# Reading an antibody interface with TusA

The target is TusA from Pseudomonadota, a small bacterial sulfurtransferase. The site on it comprises an arginine-rich helix, the loop that follows, neighbouring strands and both ends of the chain. The binder is an antibody Fv.

Target sequence: MTDTPLPVPAGDIAVADTWDAGDMGCGALVSRLRRRLRAMPGQVLYMVTRDAGAPEDIPAWCRMTRNELLRYDAQAHGFWIRSRLDW

Starting Fv: VH: EVQLVQSGAEVKKPGESLKISCKGSGYTSTTARLAWVRQMPGKGLEWMGMILLSSGITRYSPSFQGQVTISADKSITTAYLQWSSLKASDTAMYYCARIEDPEEDYFEYWGQGTLVTVSS VL: DIVMTQTPLSSPVTLGQPASISCRSSQSLVDEDGNIYLSWLQQRPGQPPRLLIYKGSDRASGVPDRFSGSGAGTDFTLKISRVEAEDVGVYYCMQVRHAPYTFGGGTKVEIK

Nothing here is measured in a lab: every structure and every outcome is a computed prediction.

Binder residues carry H: for the heavy chain or L: for the light chain, and target residues have no prefix. Numbering is sequential along each chain and follows no antibody scheme. Each trial makes one or more replacements in the parent, the best design up to that point, and is compared with it.

## CDR-H3 and the light-chain loops

Trial 1. If I introduce H:D101E and L:I36L, does binding go down?

Prediction: No, it holds about steady. H:D101, in CDR-H3, only grazes M1, and the longer glutamate does the same. Position L:36, in CDR-L1, has no lasting contact with the target as either isoleucine or leucine. Both replacements preserve the chemistry of side chains with little part in the interface, which probably explains the result. The parent is unchanged.

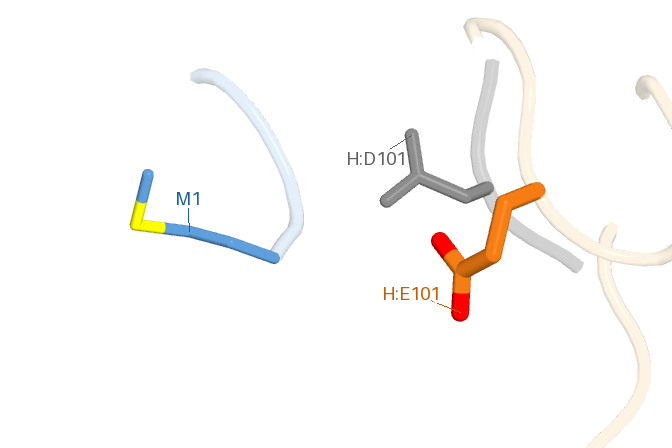
H:D101E is shown near M1, with the old side chain in gray, the new one in orange and the target in blue. Each close-up shows one of several predicted models, with close polar atoms joined by dashes; the text counts only contacts that most of the models share.

Trial 2. Is binding impaired by L:A99R?

Prediction: Not at all; it is enhanced. The alanine, in CDR-L3, scarcely reaches W87, the target's last residue, whereas arginine forms a hydrogen bond to its backbone. A long side chain tipped with positively charged hydrogen-bond donors seems well suited to the oxygens at the end of a chain. L:A99R is carried forward.

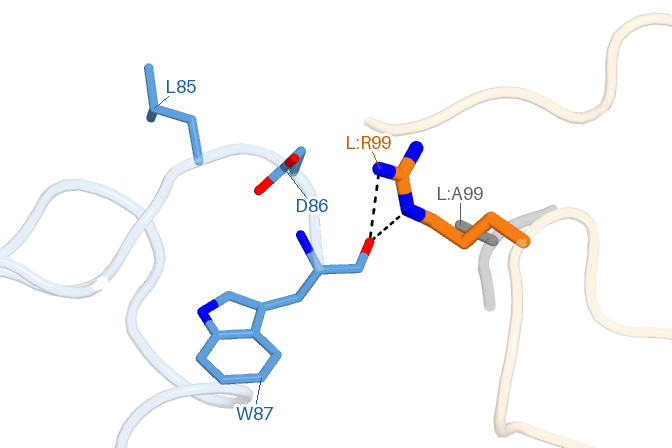
L:A99R is shown with target residues L85, D86 and W87.

Trial 3. Can you say whether L:N35E raises binding?

Prediction: It does. L:N35, in CDR-L1, hydrogen-bonds to S31 and rests against R35. Glutamate stays against R35 but gives up the bond to S31, and the backbone hydrogen bond from L:V96 to R38 also disappears. These contacts alone do not explain a gain, though a negative charge beside a positive helix plausibly helps. L:N35E joins the parent.

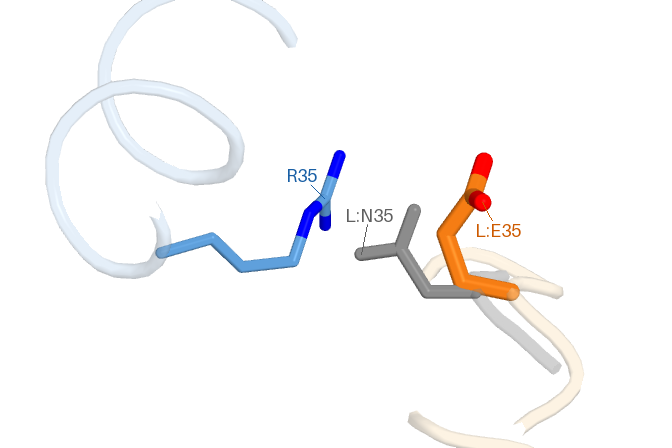
L:N35E is shown beside R35, with the old binder laid onto the new pose.

## Around A39, M40 and P41

Trial 4. Suppose H:R33Y and H:L34D were present. Would the Fv become a poorer binder of TusA?

Prediction: Yes, a far poorer one. In the parent's CDR-H1, H:R33 brushes A39 and H:L34 has no persistent target contact. The variant cannot be placed on the target with confidence, so its contacts are unknown. Aspartate may disturb a position that usually faces the antibody's core, or the tyrosine ring may fit badly. Neither replacement is kept.

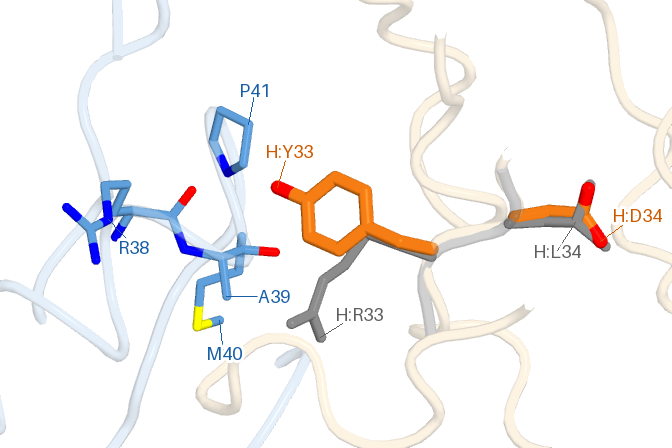
H:R33Y and H:L34D are laid onto the parent's pose near R38, A39, M40 and P41.

Trial 5. So if I introduce H:R33K and H:I57S, does binding go down?

Prediction: Yes, it drops sharply. Lysine retains the charge of H:R33, near A39, but lacks its flat, branched tip. Serine removes the hydrophobic side chain that H:I57, in CDR-H2, lays against P41. No reliable complex emerges, and either loss could be responsible. The parent stands.

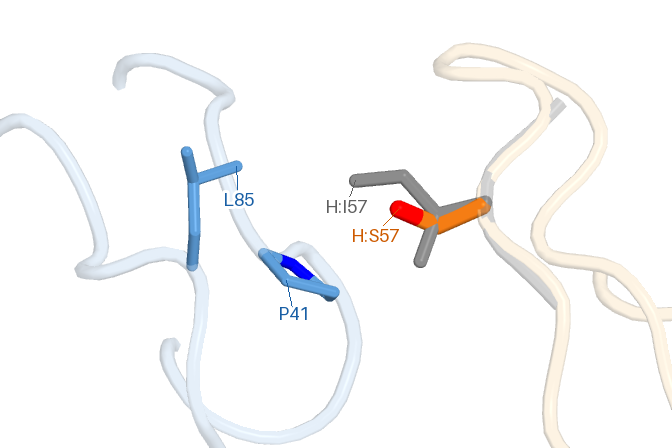
H:I57S is laid onto the parent's pose near target residues P41 and L85.

Trial 6. Is binding impaired by H:Y27T together with H:T31I?

Prediction: No, it is enhanced. Both lie in CDR-H1, where H:27 makes no steady target contact before or after. H:T31 sits against D17 and M40, and isoleucine keeps both while also reaching A39. Nearby, H:S55 gains a contact with Q43. A nonpolar side chain plausibly suits alanine and methionine better than a hydroxyl does, though this trial alone cannot assign the credit. Both replacements are carried forward.

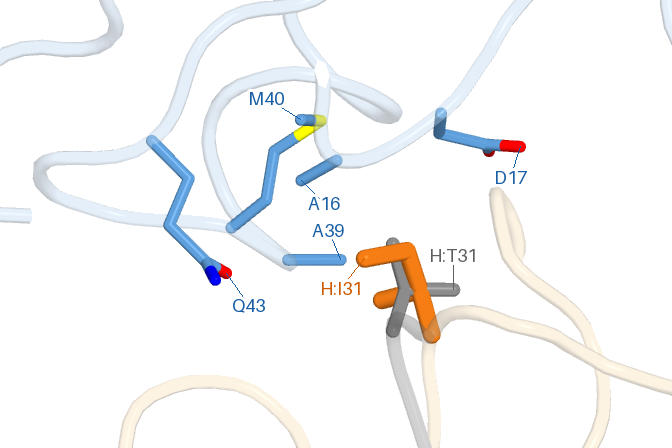
H:T31I is shown with A16, D17, A39, M40 and Q43.

Trial 7. Would you say that H:I31Y with L:R99Y raises binding?

Prediction: It doesn't; it lowers it greatly. One tyrosine replaces the isoleucine nestled against D17, A39 and M40, and the other replaces the arginine bonded to the W87 backbone. The variant's placement is too uncertain to show whether one ring or both cause the trouble. The pair is set aside.

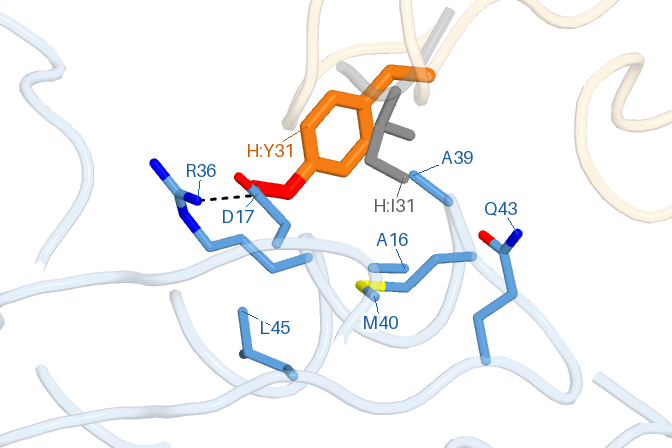
H:I31Y is shown among target residues including D17, R36, A39 and M40.

Trial 8. Suppose H:I31T were present. Would the Fv bind more poorly?

Prediction: Yes, it would. Restoring threonine preserves the contacts with D17 and M40 but loses A39. Because H:T27 stays in place, this isolates one half of trial 6: isoleucine itself contributes, probably through its extra nonpolar contact. The parent keeps H:I31.

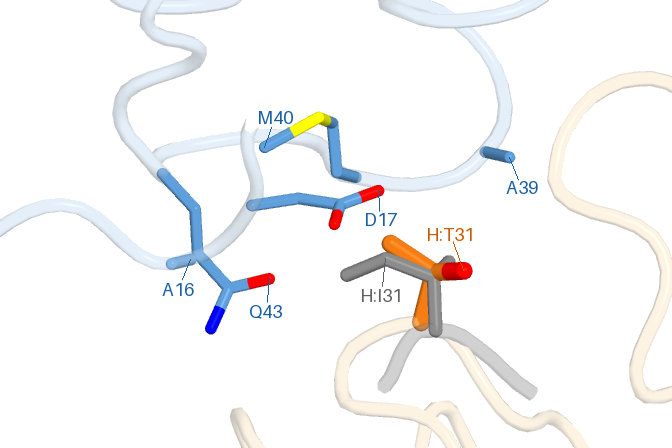
H:I31T is shown with A16, D17, A39, M40 and Q43.

## The arginine-rich helix and the C-terminus

Trial 9. If I introduce H:D105G, does binding go down?

Prediction: Yes, it drops steeply. H:D105, in CDR-H3, forms a salt bridge with R38, while the glycine variant has no dependable position on the target. Glycine removes the entire side chain and makes the backbone more flexible, so the cause may be lost bulk or loop shape as much as lost charge. The replacement is dropped.

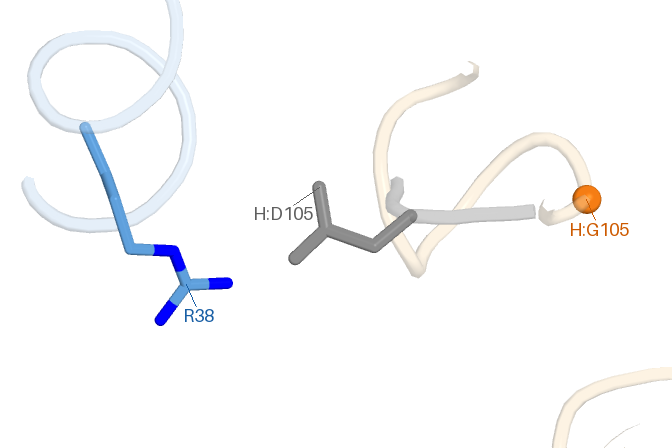
H:D105G is laid onto the parent's pose beside R38.

Trial 10. Is binding impaired by L:R99M?

Prediction: Yes, severely. Methionine still hydrogen-bonds to the W87 backbone, but through its own backbone, since its side chain lacks arginine's donors and charge.

Other contacts shift too. H:L52 meets M40, L:D33 forms a salt bridge with R34, and L:V96 regains its bond to R38. Meanwhile, H:S54 loses its hydrogen bond to Q43, H:I57 leaves P41, and H:E104 loses its salt bridge with R35. Length alone apparently cannot stand in for arginine, which the parent retains.

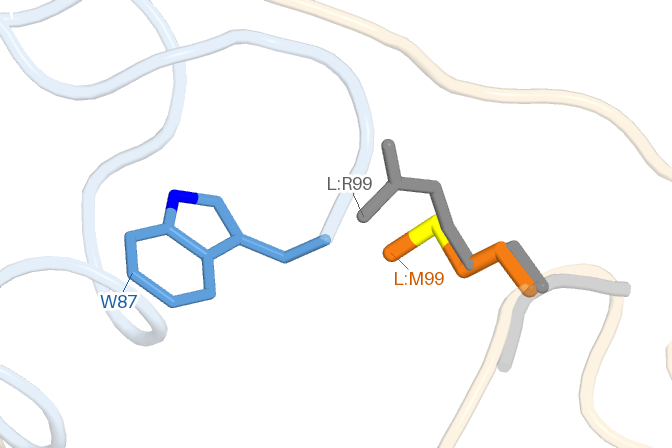
L:R99M is shown beside W87, with the old binder laid onto the new pose.

Trial 11. Can you say whether H:E103Q with L:R99L raises binding?

Prediction: It doesn't; binding falls a long way. H:E103, in CDR-H3, lies against R32, R35 and R36 and forms salt bridges with them. Glutamine has a similar shape without the charge, and leucine's side chain cannot hydrogen-bond to W87. Both losses could matter, but the modelled complex is unreliable and the pairing hides the cost of H:E103Q alone. Neither is kept.

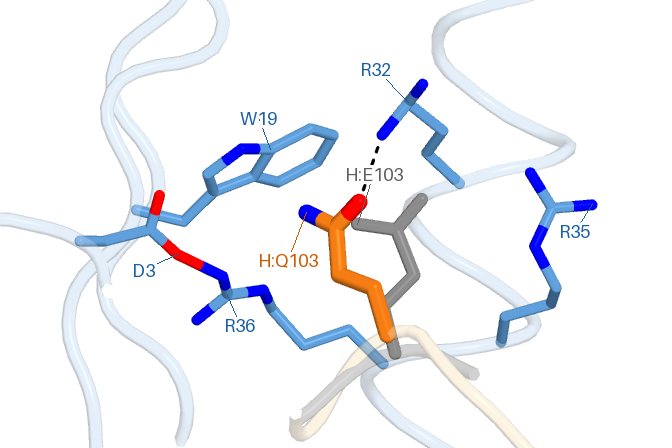
H:E103Q is shown with D3, W19, R32, R35 and R36.

## The helix end, the adjoining loop and the tail

Trial 12. Suppose H:I31Y were present on its own. Would the Fv become a poorer binder?

Prediction: Yes, a much poorer one. Isoleucine fits against D17, A39 and M40, whereas tyrosine yields no convincing arrangement, even with L:R99 intact. Taken with the threonine result, this suggests a spot that favors a compact hydrophobic group and has little room for a ring. H:I31 stays.

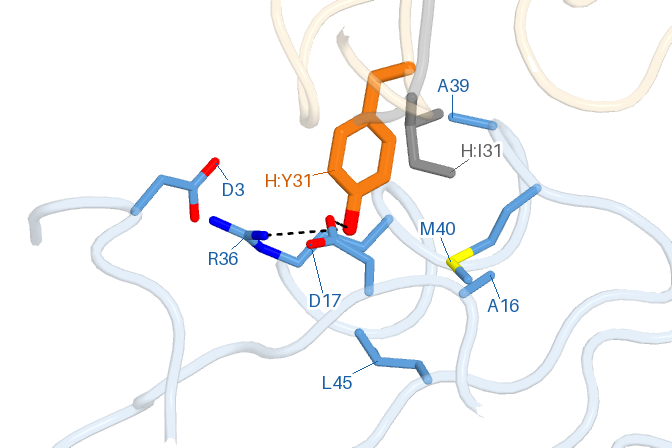
H:I31Y is shown among target residues including A16, D17, A39 and M40.

Trial 13. If I introduce L:R99Q, does binding go down?

Prediction: Yes, it drops heavily. Glutamine only skims W87, and the hydrogen bond is gone. As with methionine, H:L52 gains M40, L:D33 gains R34 and L:V96 gains R38, while H:I57 loses P41 and H:E104 loses R35. Here L:E35 also slips off R35. Polarity alone seems insufficient, which points to arginine's combination of reach and charge. The parent is unchanged.

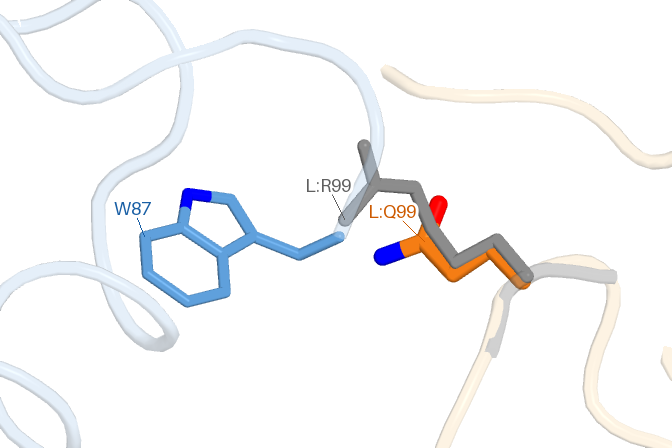
L:R99Q is shown beside W87, with the old binder laid onto the new pose.

Trial 14. Is binding impaired by H:L52Y together with H:D105T?

Prediction: Not at all; it improves. In CDR-H2, leucine touches P41, while the broader tyrosine covers both A39 and P41. Threonine trades the aspartate's salt bridge with R38 for close contact with R35.

Elsewhere, H:E103 gains a backbone hydrogen bond to R35, L:E32 settles against R34, and L:D33 forms a salt bridge with R34. The bridge from H:E104 to R35 and the hydrogen bond from L:D33 to S31 are lost.

A charge at H:105 is thus dispensable, at least alongside H:Y52, and threonine may support the loop in a way glycine cannot. Neither replacement can take sole credit, and both are carried forward.

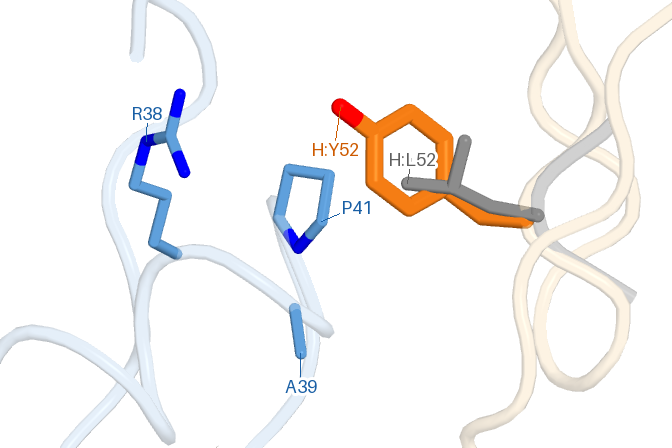
H:L52Y is shown with R38, A39 and P41.

Trial 15. Would you say that H:R33A with L:V96D raises binding?

Prediction: It doesn't; it lowers it greatly. In the parent, H:R33 leans on A39 and the backbone of L:V96, in CDR-L3, hydrogen-bonds to R38. Neither new residue holds a steady target contact. H:T105 and L:Y37 gain interactions with R38, but H:I31 loses D17 and A39, and H:E103 loses its salt bridge with R35. The loops appear to sit differently, though either replacement could be the cause. Both are set aside.

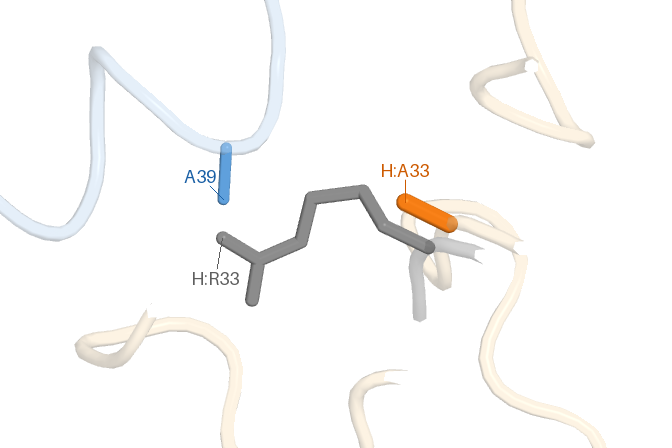
H:R33A is shown beside A39.

## The whole interface

The best design overall comes from trial 14 and carries H:Y27T, H:T31I, H:L52Y, H:D105T, L:N35E and L:A99R. Its predicted binding is far better than that of the starting Fv, and its interface is modelled with confidence.

Final Fv: VH: EVQLVQSGAEVKKPGESLKISCKGSGTTSTIARLAWVRQMPGKGLEWMGMIYLSSGITRYSPSFQGQVTISADKSITTAYLQWSSLKASDTAMYYCARIEDPEETYFEYWGQGTLVTVSS VL: DIVMTQTPLSSPVTLGQPASISCRSSQSLVDEDGEIYLSWLQQRPGQPPRLLIYKGSDRASGVPDRFSGSGAGTDFTLKISRVEAEDVGVYYCMQVRHRPYTFGGGTKVEIK

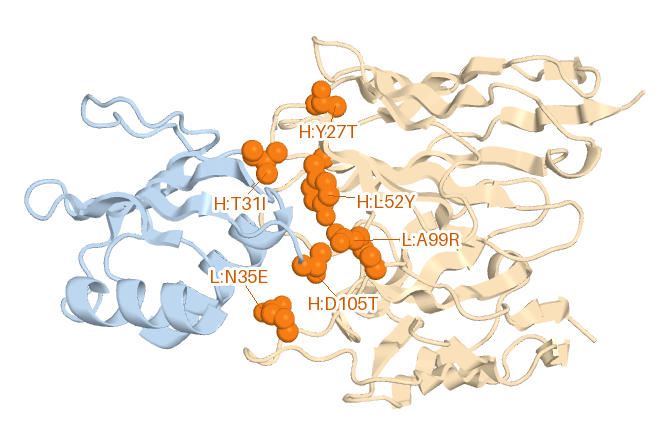
The whole final complex is shown with TusA in pale blue, the binder in pale orange and the side chains that differ from the start as orange spheres.

Along the helix, the predictions favor acidic side chains facing the arginines: H:E103 with R32, R35 and R36, L:E32 and L:D33 with R34, and L:E35, which forms a salt bridge with R35 in the final complex. Of these, only L:E35 is tested alone. R38 is held without an acid, by the L:Y37 ring and the backbones of L:V96 and L:R97.

Around A39 and P41, they favor fitted nonpolar surfaces: a compact isoleucine at H:31, and a tyrosine at H:52 when paired with threonine at H:105. The small, polar H:S54 and H:S55 meet Q43. At the target's C-terminus, they strongly favor arginine at L:99, reaching the W87 backbone.

The predictions argue against tyrosine or threonine at H:31, glycine at H:105 and uncharged substitutes at L:99. They also suggest keeping H:R33, H:L34, H:I57, H:E103 and L:V96, with less certainty, because each is replaced only alongside another change.